# Shaping a minibinder against a fungal lectin domain

Our target was a ricin B lectin domain-containing protein from Rhizoctonia solani, possibly just one domain of the full protein.

Target sequence: MSNTAVPPPGPCYIFNVQSGMAMTLPVESQVDIHKDGTQVQGRAFSGGDIQKWVFERAGNTVGYTIRNVASGTYVGYTQGLQADVNKPVTSNSNTVPLTLVGDAGTGYIILANYRPTLVLDLQGGSRTDGTSVIYGNMTWGDKNQRWKFVAA

The site took in the target's N-terminal tail, the stretch from R57 to Y64, strand residues T99 to V101 and L111, the loop from N113 to T117, and N137 to W140.

We began with a 90-residue minibinder that had no reliably modelled position on the target.

Starting sequence: MSKKAKKRLKKAKKLLKKIIKKLRKKGYSKDDQFTVLFSFKGDDPKIYVNPTDEAFDDEDDEDGVKTLLLSSEDDKGNTVFVFNIKLIKN

Every structure and every change in binding here came from computation, not experiment. Each mutant was built on the running best and compared with it, and the swaps always refer to binder residues.

## Y48Q and L70F

Together, Y48Q and L70F were predicted to harm binding. The binder's second strand traded an aromatic ring for an amide, and its third gained a ring. Neither version docked convincingly, so there were no contacts to explain the loss.

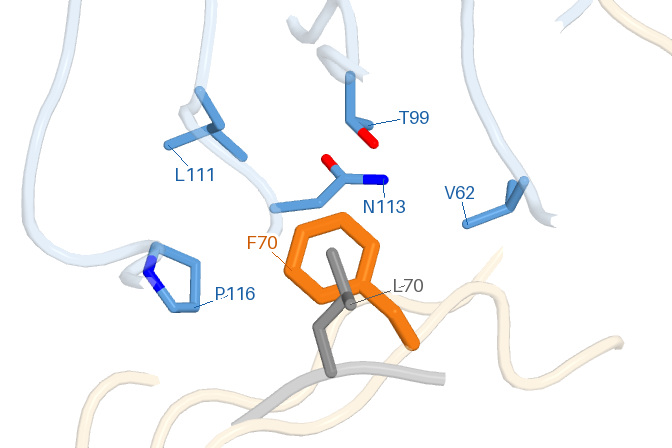
L70F near target V62, L111 and N113, with the old side chain gray, the new one orange and target residues blue, as in all the close-ups. Only one of the repeated predictions is pictured each time, with dashes for its possible hydrogen bonds; the text counts only contacts that most of the models share.

## D32Q and D74N

Under D32Q and D74N, predicted binding was worse. Each removed a negative charge, from the first and third strands respectively, but the binder still found no dependable pose. We kept the starting design.

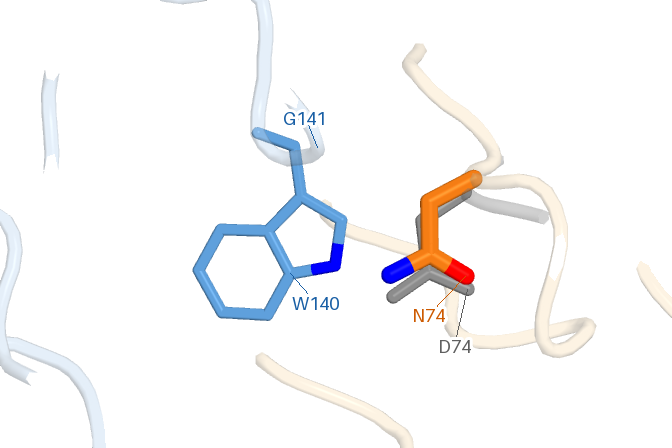
D74N near target W140 and G141, with the old binder laid onto the new pose.

## L70F and D75L

With L70F and D75L, the binder was expected to bind more weakly than the running best. The third-strand phenylalanine now came with a greasy leucine in place of a loop acid. Placement stayed uncertain, and we dropped both.

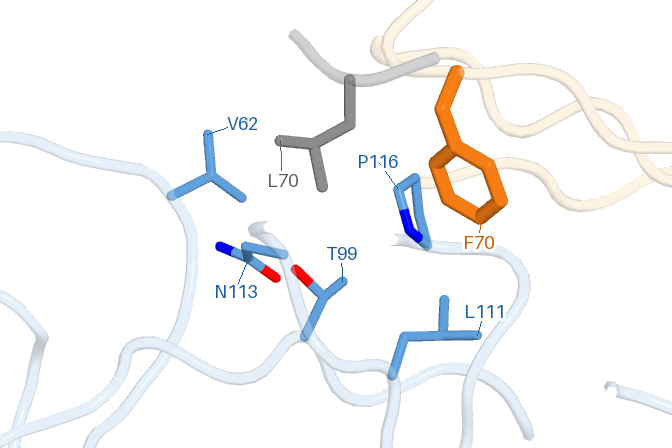
L70F with target V62, T99, L111, N113 and P116.

## S39K and V80L

For S39K and V80L, the computed verdict was a loss. The first strand gained a long, positive side chain and the fourth a larger hydrophobic one. Without a trustworthy complex, we could not tell which mattered.

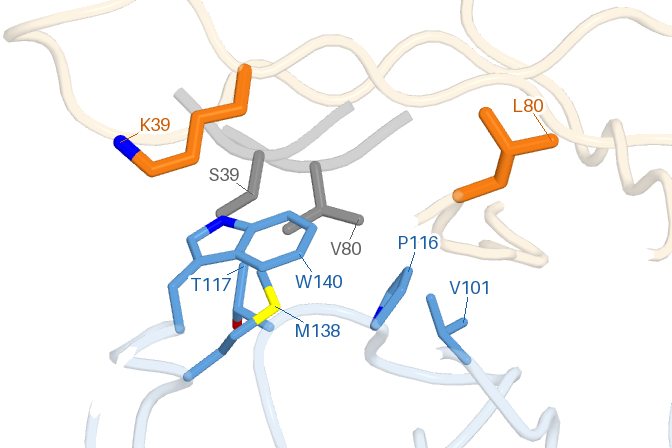
S39K and V80L with target V101, P116, T117, M138 and W140.

## L37R and Y48F

Where L37R and Y48F were made, predicted affinity slipped. One put a charge in place of a first-strand leucine, and the other took the hydroxyl off a second-strand tyrosine. Again, no clear binding mode emerged.

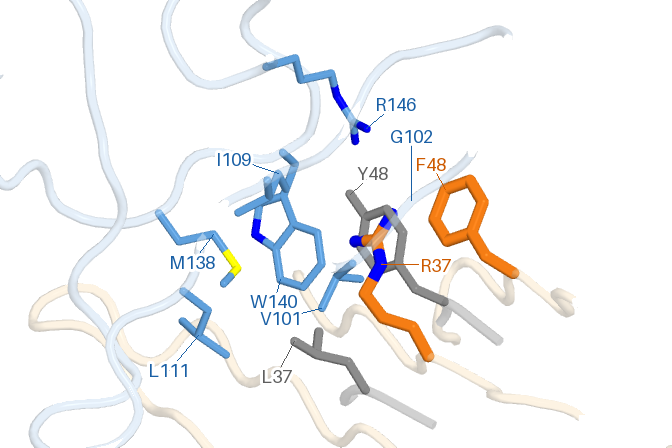
L37R and Y48F with target V101, L111, M138, W140 and R146.

## Y28W and D74E

Binding after Y28W and D74E was modelled as weaker. These swaps enlarged a loop aromatic and lengthened a third-strand acid. The docking remained too uncertain to suggest a reason.

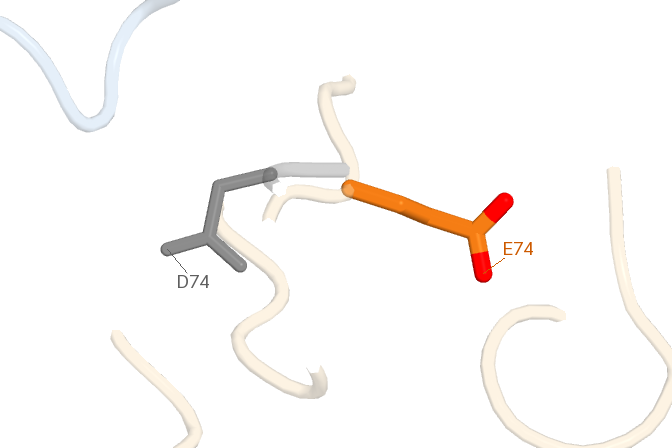
D74E, with the old binder laid onto the new pose and no target residue close enough to draw.

## Y28R and L37P

The pairing of Y28R and L37P was predicted to be harmful. Arginine added charge to a loop, while proline, lacking a backbone NH, may have disturbed the first strand. Neither design had a credible pose, and the start remained our running best.

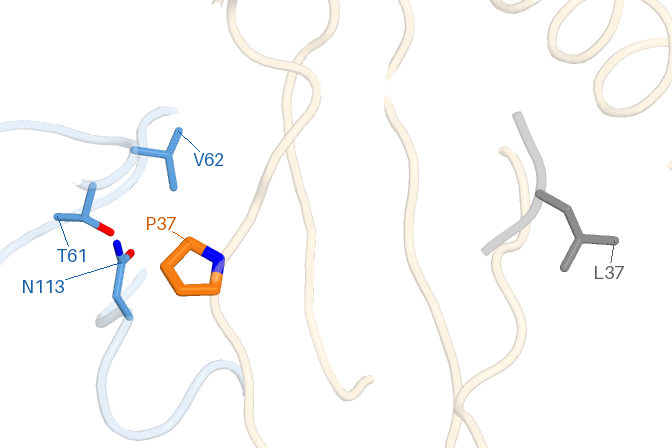
L37P near target T61, V62 and N113, with the old binder laid onto the new pose.

## D60E and D74N

Under D60E and D74N, predicted binding was far better, and a well-defined complex appeared. Binder N74, on the third strand, rested against target T117 and N137 and hydrogen-bonded to the latter. An amide can both donate and accept hydrogen bonds, which suits an asparagine partner. Binder E60, in a loop, made no lasting contact.

It was tempting to credit N74, but the same swap had not helped alongside D32Q. We carried both swaps forward as the new running best.

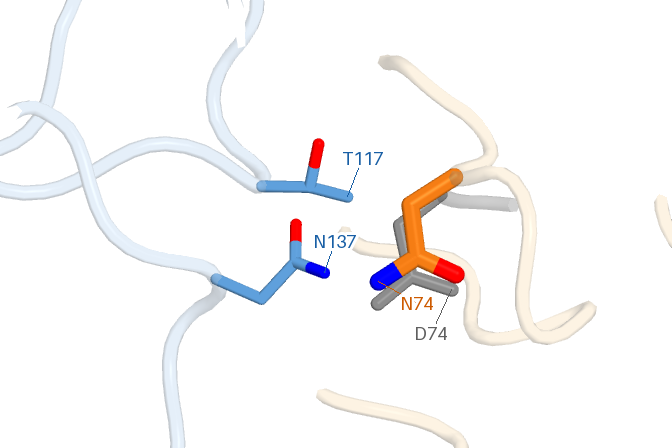
D74N with target T117 and N137.

## K46E and S72M

The mutant carrying K46E and S72M was expected to bind far more weakly than the running best. Binder K46, on the second strand, had lain against target W140, and binder S72, on the third, against target R115, P116 and T117. Now the pose was no longer reliable. Glutamate may be a poorer partner than lysine for an aromatic ring, or methionine may have crowded the serine's spot.

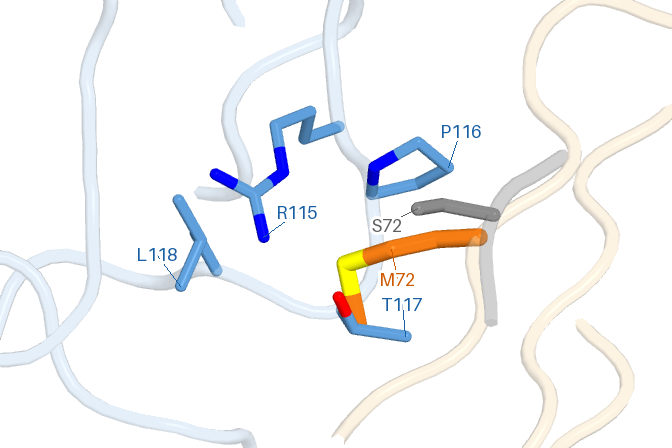
S72M near target R115, P116, T117 and L118, with the mutant laid onto the earlier pose.

## P51E, E54M and N74Y

For P51E, E54M and N74Y, the predicted verdict was a loss. On the binder's second strand, P51 had leaned on target N3 and T4, whereas E51 made backbone hydrogen bonds with target N3 and A5. Binder M54, in a loop, spread over target V62, G63 and Y64 but gave up the glutamate's bond to the target's G63 backbone. Binder Y74 still touched target T117 and N137, but bonded to the target's M138 backbone instead of N137.

The surrendered hydrogen bonds may have outweighed the new contacts. We kept none of the three.

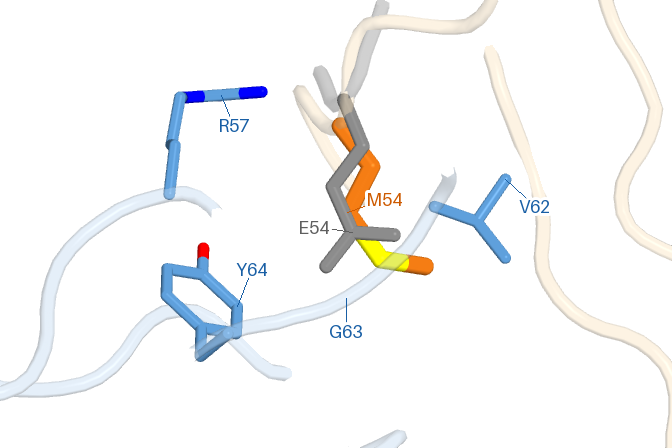
E54M with target R57, V62, G63 and Y64.

## Y28L, L37Y and Y48F

Where Y28L, L37Y and Y48F were made, modelled affinity fell sharply and the pose became uncertain. Binder Y28 had made no persistent contact, but binder L37 had sat against target V101, M138 and W140, a hydrophobic cluster well suited to leucine. Binder Y48 had touched target V101 and W140 and hydrogen-bonded to target R146. Phenylalanine could not keep that bond, and tyrosine may have been too bulky at 37, though we could not separate these effects.

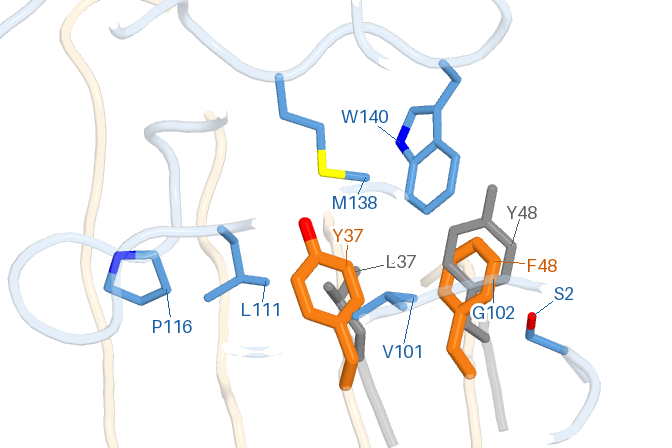
L37Y and Y48F with target V101, G102, L111, M138 and W140.

## Y48Q, P51Q and T67M

Binding after Y48Q, P51Q and T67M was predicted to be much stronger. Binder Q48 lost the bond to target R146, so that bond was evidently dispensable, but stayed on target V101 and W140 and added target G102. Binder Q51 paired its backbone with target N3 and A5, and binder N50 gained a hydrogen bond to the target's N3 backbone. Position 67, on the third strand, made no steady contact before or after.

Removing proline frees a backbone NH, which plausibly let the strand pair with the target's tail. Yet E51 had paired likewise in a losing mutant, so pairing alone guaranteed nothing. All three swaps entered the running best.

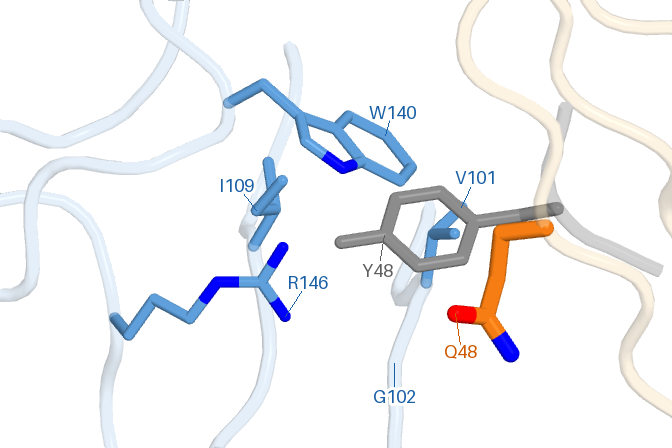
Y48Q with target V101, G102, W140 and R146.

## T35N and L68V

For predicted binding, T35N and L68V were about neutral. On the binder's first strand, T35 had only grazed target T99 and V101, while N35 hydrogen-bonded to the target's L100 backbone. On the third, L68 had brushed target T61 and V62, while V68 settled against V62. Binder N50 and L70 also picked up packing, with target G102 and V62 respectively. These extra contacts brought no clear benefit, and the running best stood.

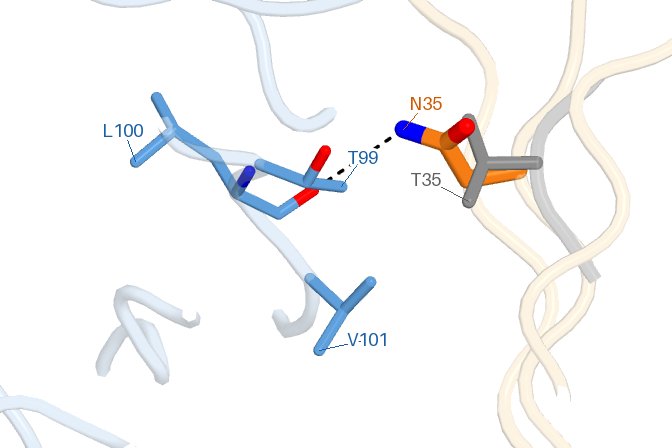
T35N with target T99, L100 and V101.

## Q51V and V80L

Under Q51V and V80L, computed binding was far worse, and the binder no longer docked convincingly. Binder Q51 had paired with the target's tail, and binder V80 had nestled against target P116, T117 and M138. Valine can still make backbone hydrogen bonds, so overcrowding by leucine at 80 was one reasonable guess. V80L had appeared in an earlier loss too, but never alone.

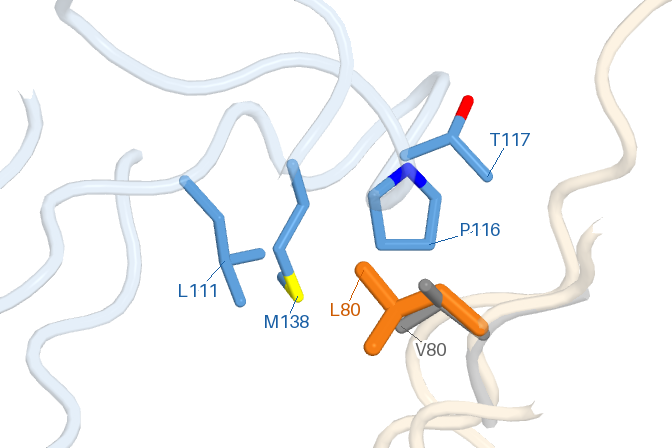
V80L near target L111, P116, T117 and M138, with the mutant laid onto the earlier pose.

## F56A, N74D and N84T

With F56A, N74D and N84T, the binder was predicted to bind more weakly than the running best. Shrinking the loop phenylalanine to alanine left only a glancing contact with target V62. Binder D74 stayed against target T117 and N137 but lost the hydrogen bond. On the fourth strand, binder T84 touched target V62 as N84 had, and elsewhere binder E54 gained packing on target R57. The lost ring and the lost bond were both plausible causes, and we discarded the mutant.

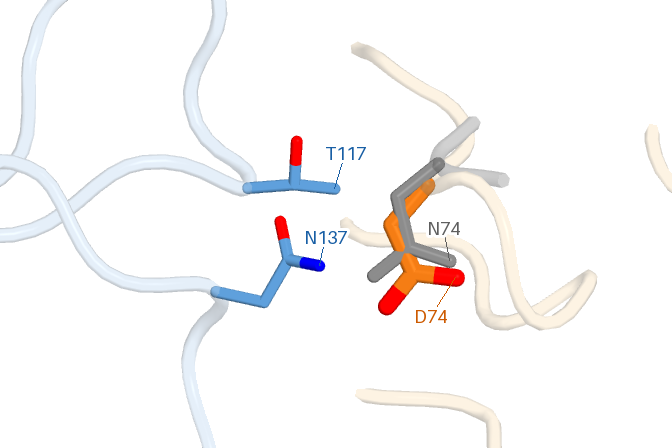
N74D with target T117 and N137.

## A55I and S72D

For A55I and S72D, the computed verdict was a large loss, and the pose shifted. Binder A55, in a loop, had lightly touched target R57, T61 and V62, but I55 only brushed R57. Binder D72 lost the serine's hold on target R115, P116 and T117. Binder N50 and Q51 lost their hydrogen bonds to target N3, and new packing, including binder L69 on target V62 and N113, did not compensate.

Both methionine and aspartate at 72 had now accompanied large losses, suggesting a preference for something small and neutral, although neither was tested alone.

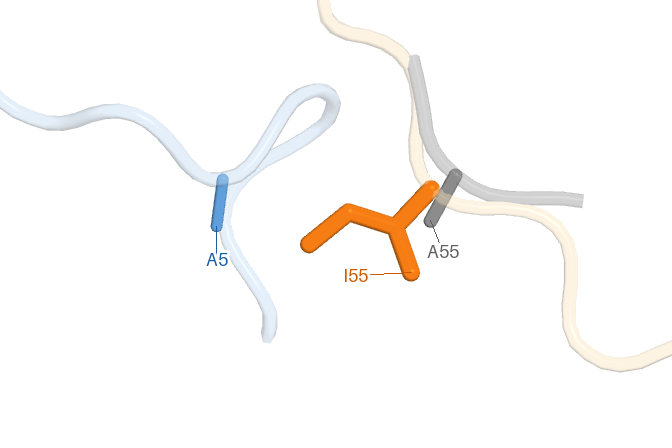
A55I near target A5, with the old binder laid onto the new pose.

## D57P and N84H

Where D57P and N84H were made, predicted affinity climbed. Binder D57 had barely reached target N60, whereas P57 rested on target T61 and may have stiffened its loop. Binder H84 kept the contact with target V62 and added packing and a hydrogen bond with target T99, a good use for a polar ring.

Elsewhere, binder E54 gained packing on target V62, binder A55 on target G59, and binder S72 hydrogen-bonded to target T117. We kept both swaps without knowing their separate shares.

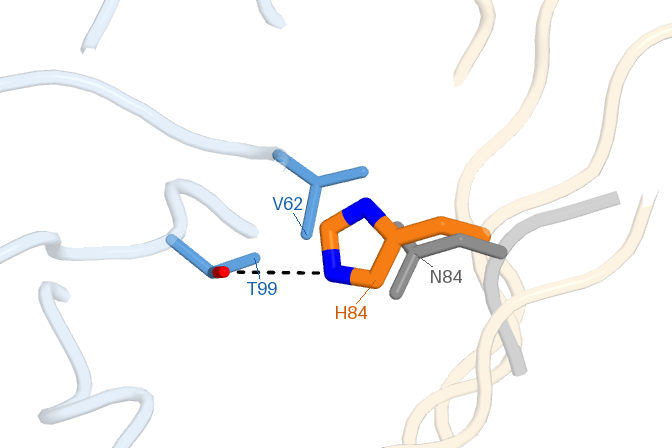
N84H with target V62 and T99.

## The resulting design

That mutant was the best overall, with a confidently modelled interface and far better predicted binding than the start. It carried Y48Q, P51Q, D57P, D60E, T67M, D74N and N84H.

Final sequence: MSKKAKKRLKKAKKLLKKIIKKLRKKGYSKDDQFTVLFSFKGDDPKIQVNQTDEAFPDEEDEDGVKMLLLSSENDKGNTVFVFHIKLIKN

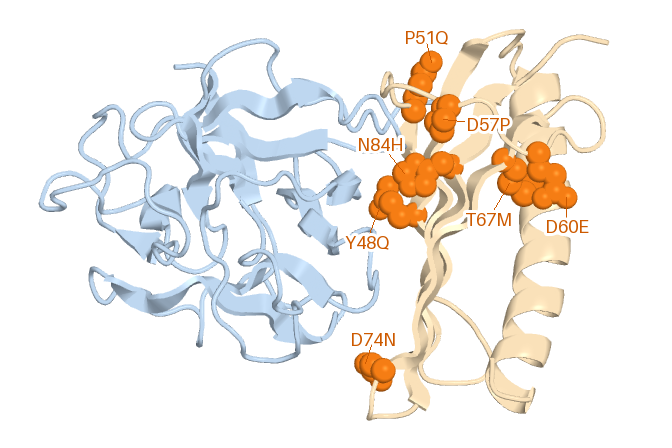
The whole final complex, with the target pale blue, the binder pale orange and side chains that differ from the start as orange spheres.

## What this target wants

The predictions favored a binder whose strands covered hydrophobic patches with modestly sized side chains: L37 against target V101, M138 and W140, V80 against target P116, T117 and M138, and V82 against target L111. Binder K46 and Q48 also lay against target W140, while binder F56 and L68 covered target V62.

Around that packing, they favored well-placed polar groups: a small serine at 72 for target T117, an amide at 74 for target N137, and histidine at 84 for target T99. A free backbone NH at 51 suited the target's tail. In the adjoining loop, binder D53 made a salt bridge with target R57, binder E54 bonded to the target's G63 backbone, and proline at 57 met target T61.

The models argued against bulk or charge at binder positions 37 and 72, proline at 37, a larger residue at 55 or 80, stripping the ring from 56, and an acid or tyrosine at 74. Because every swap came with others, these remain leanings inferred from combinations.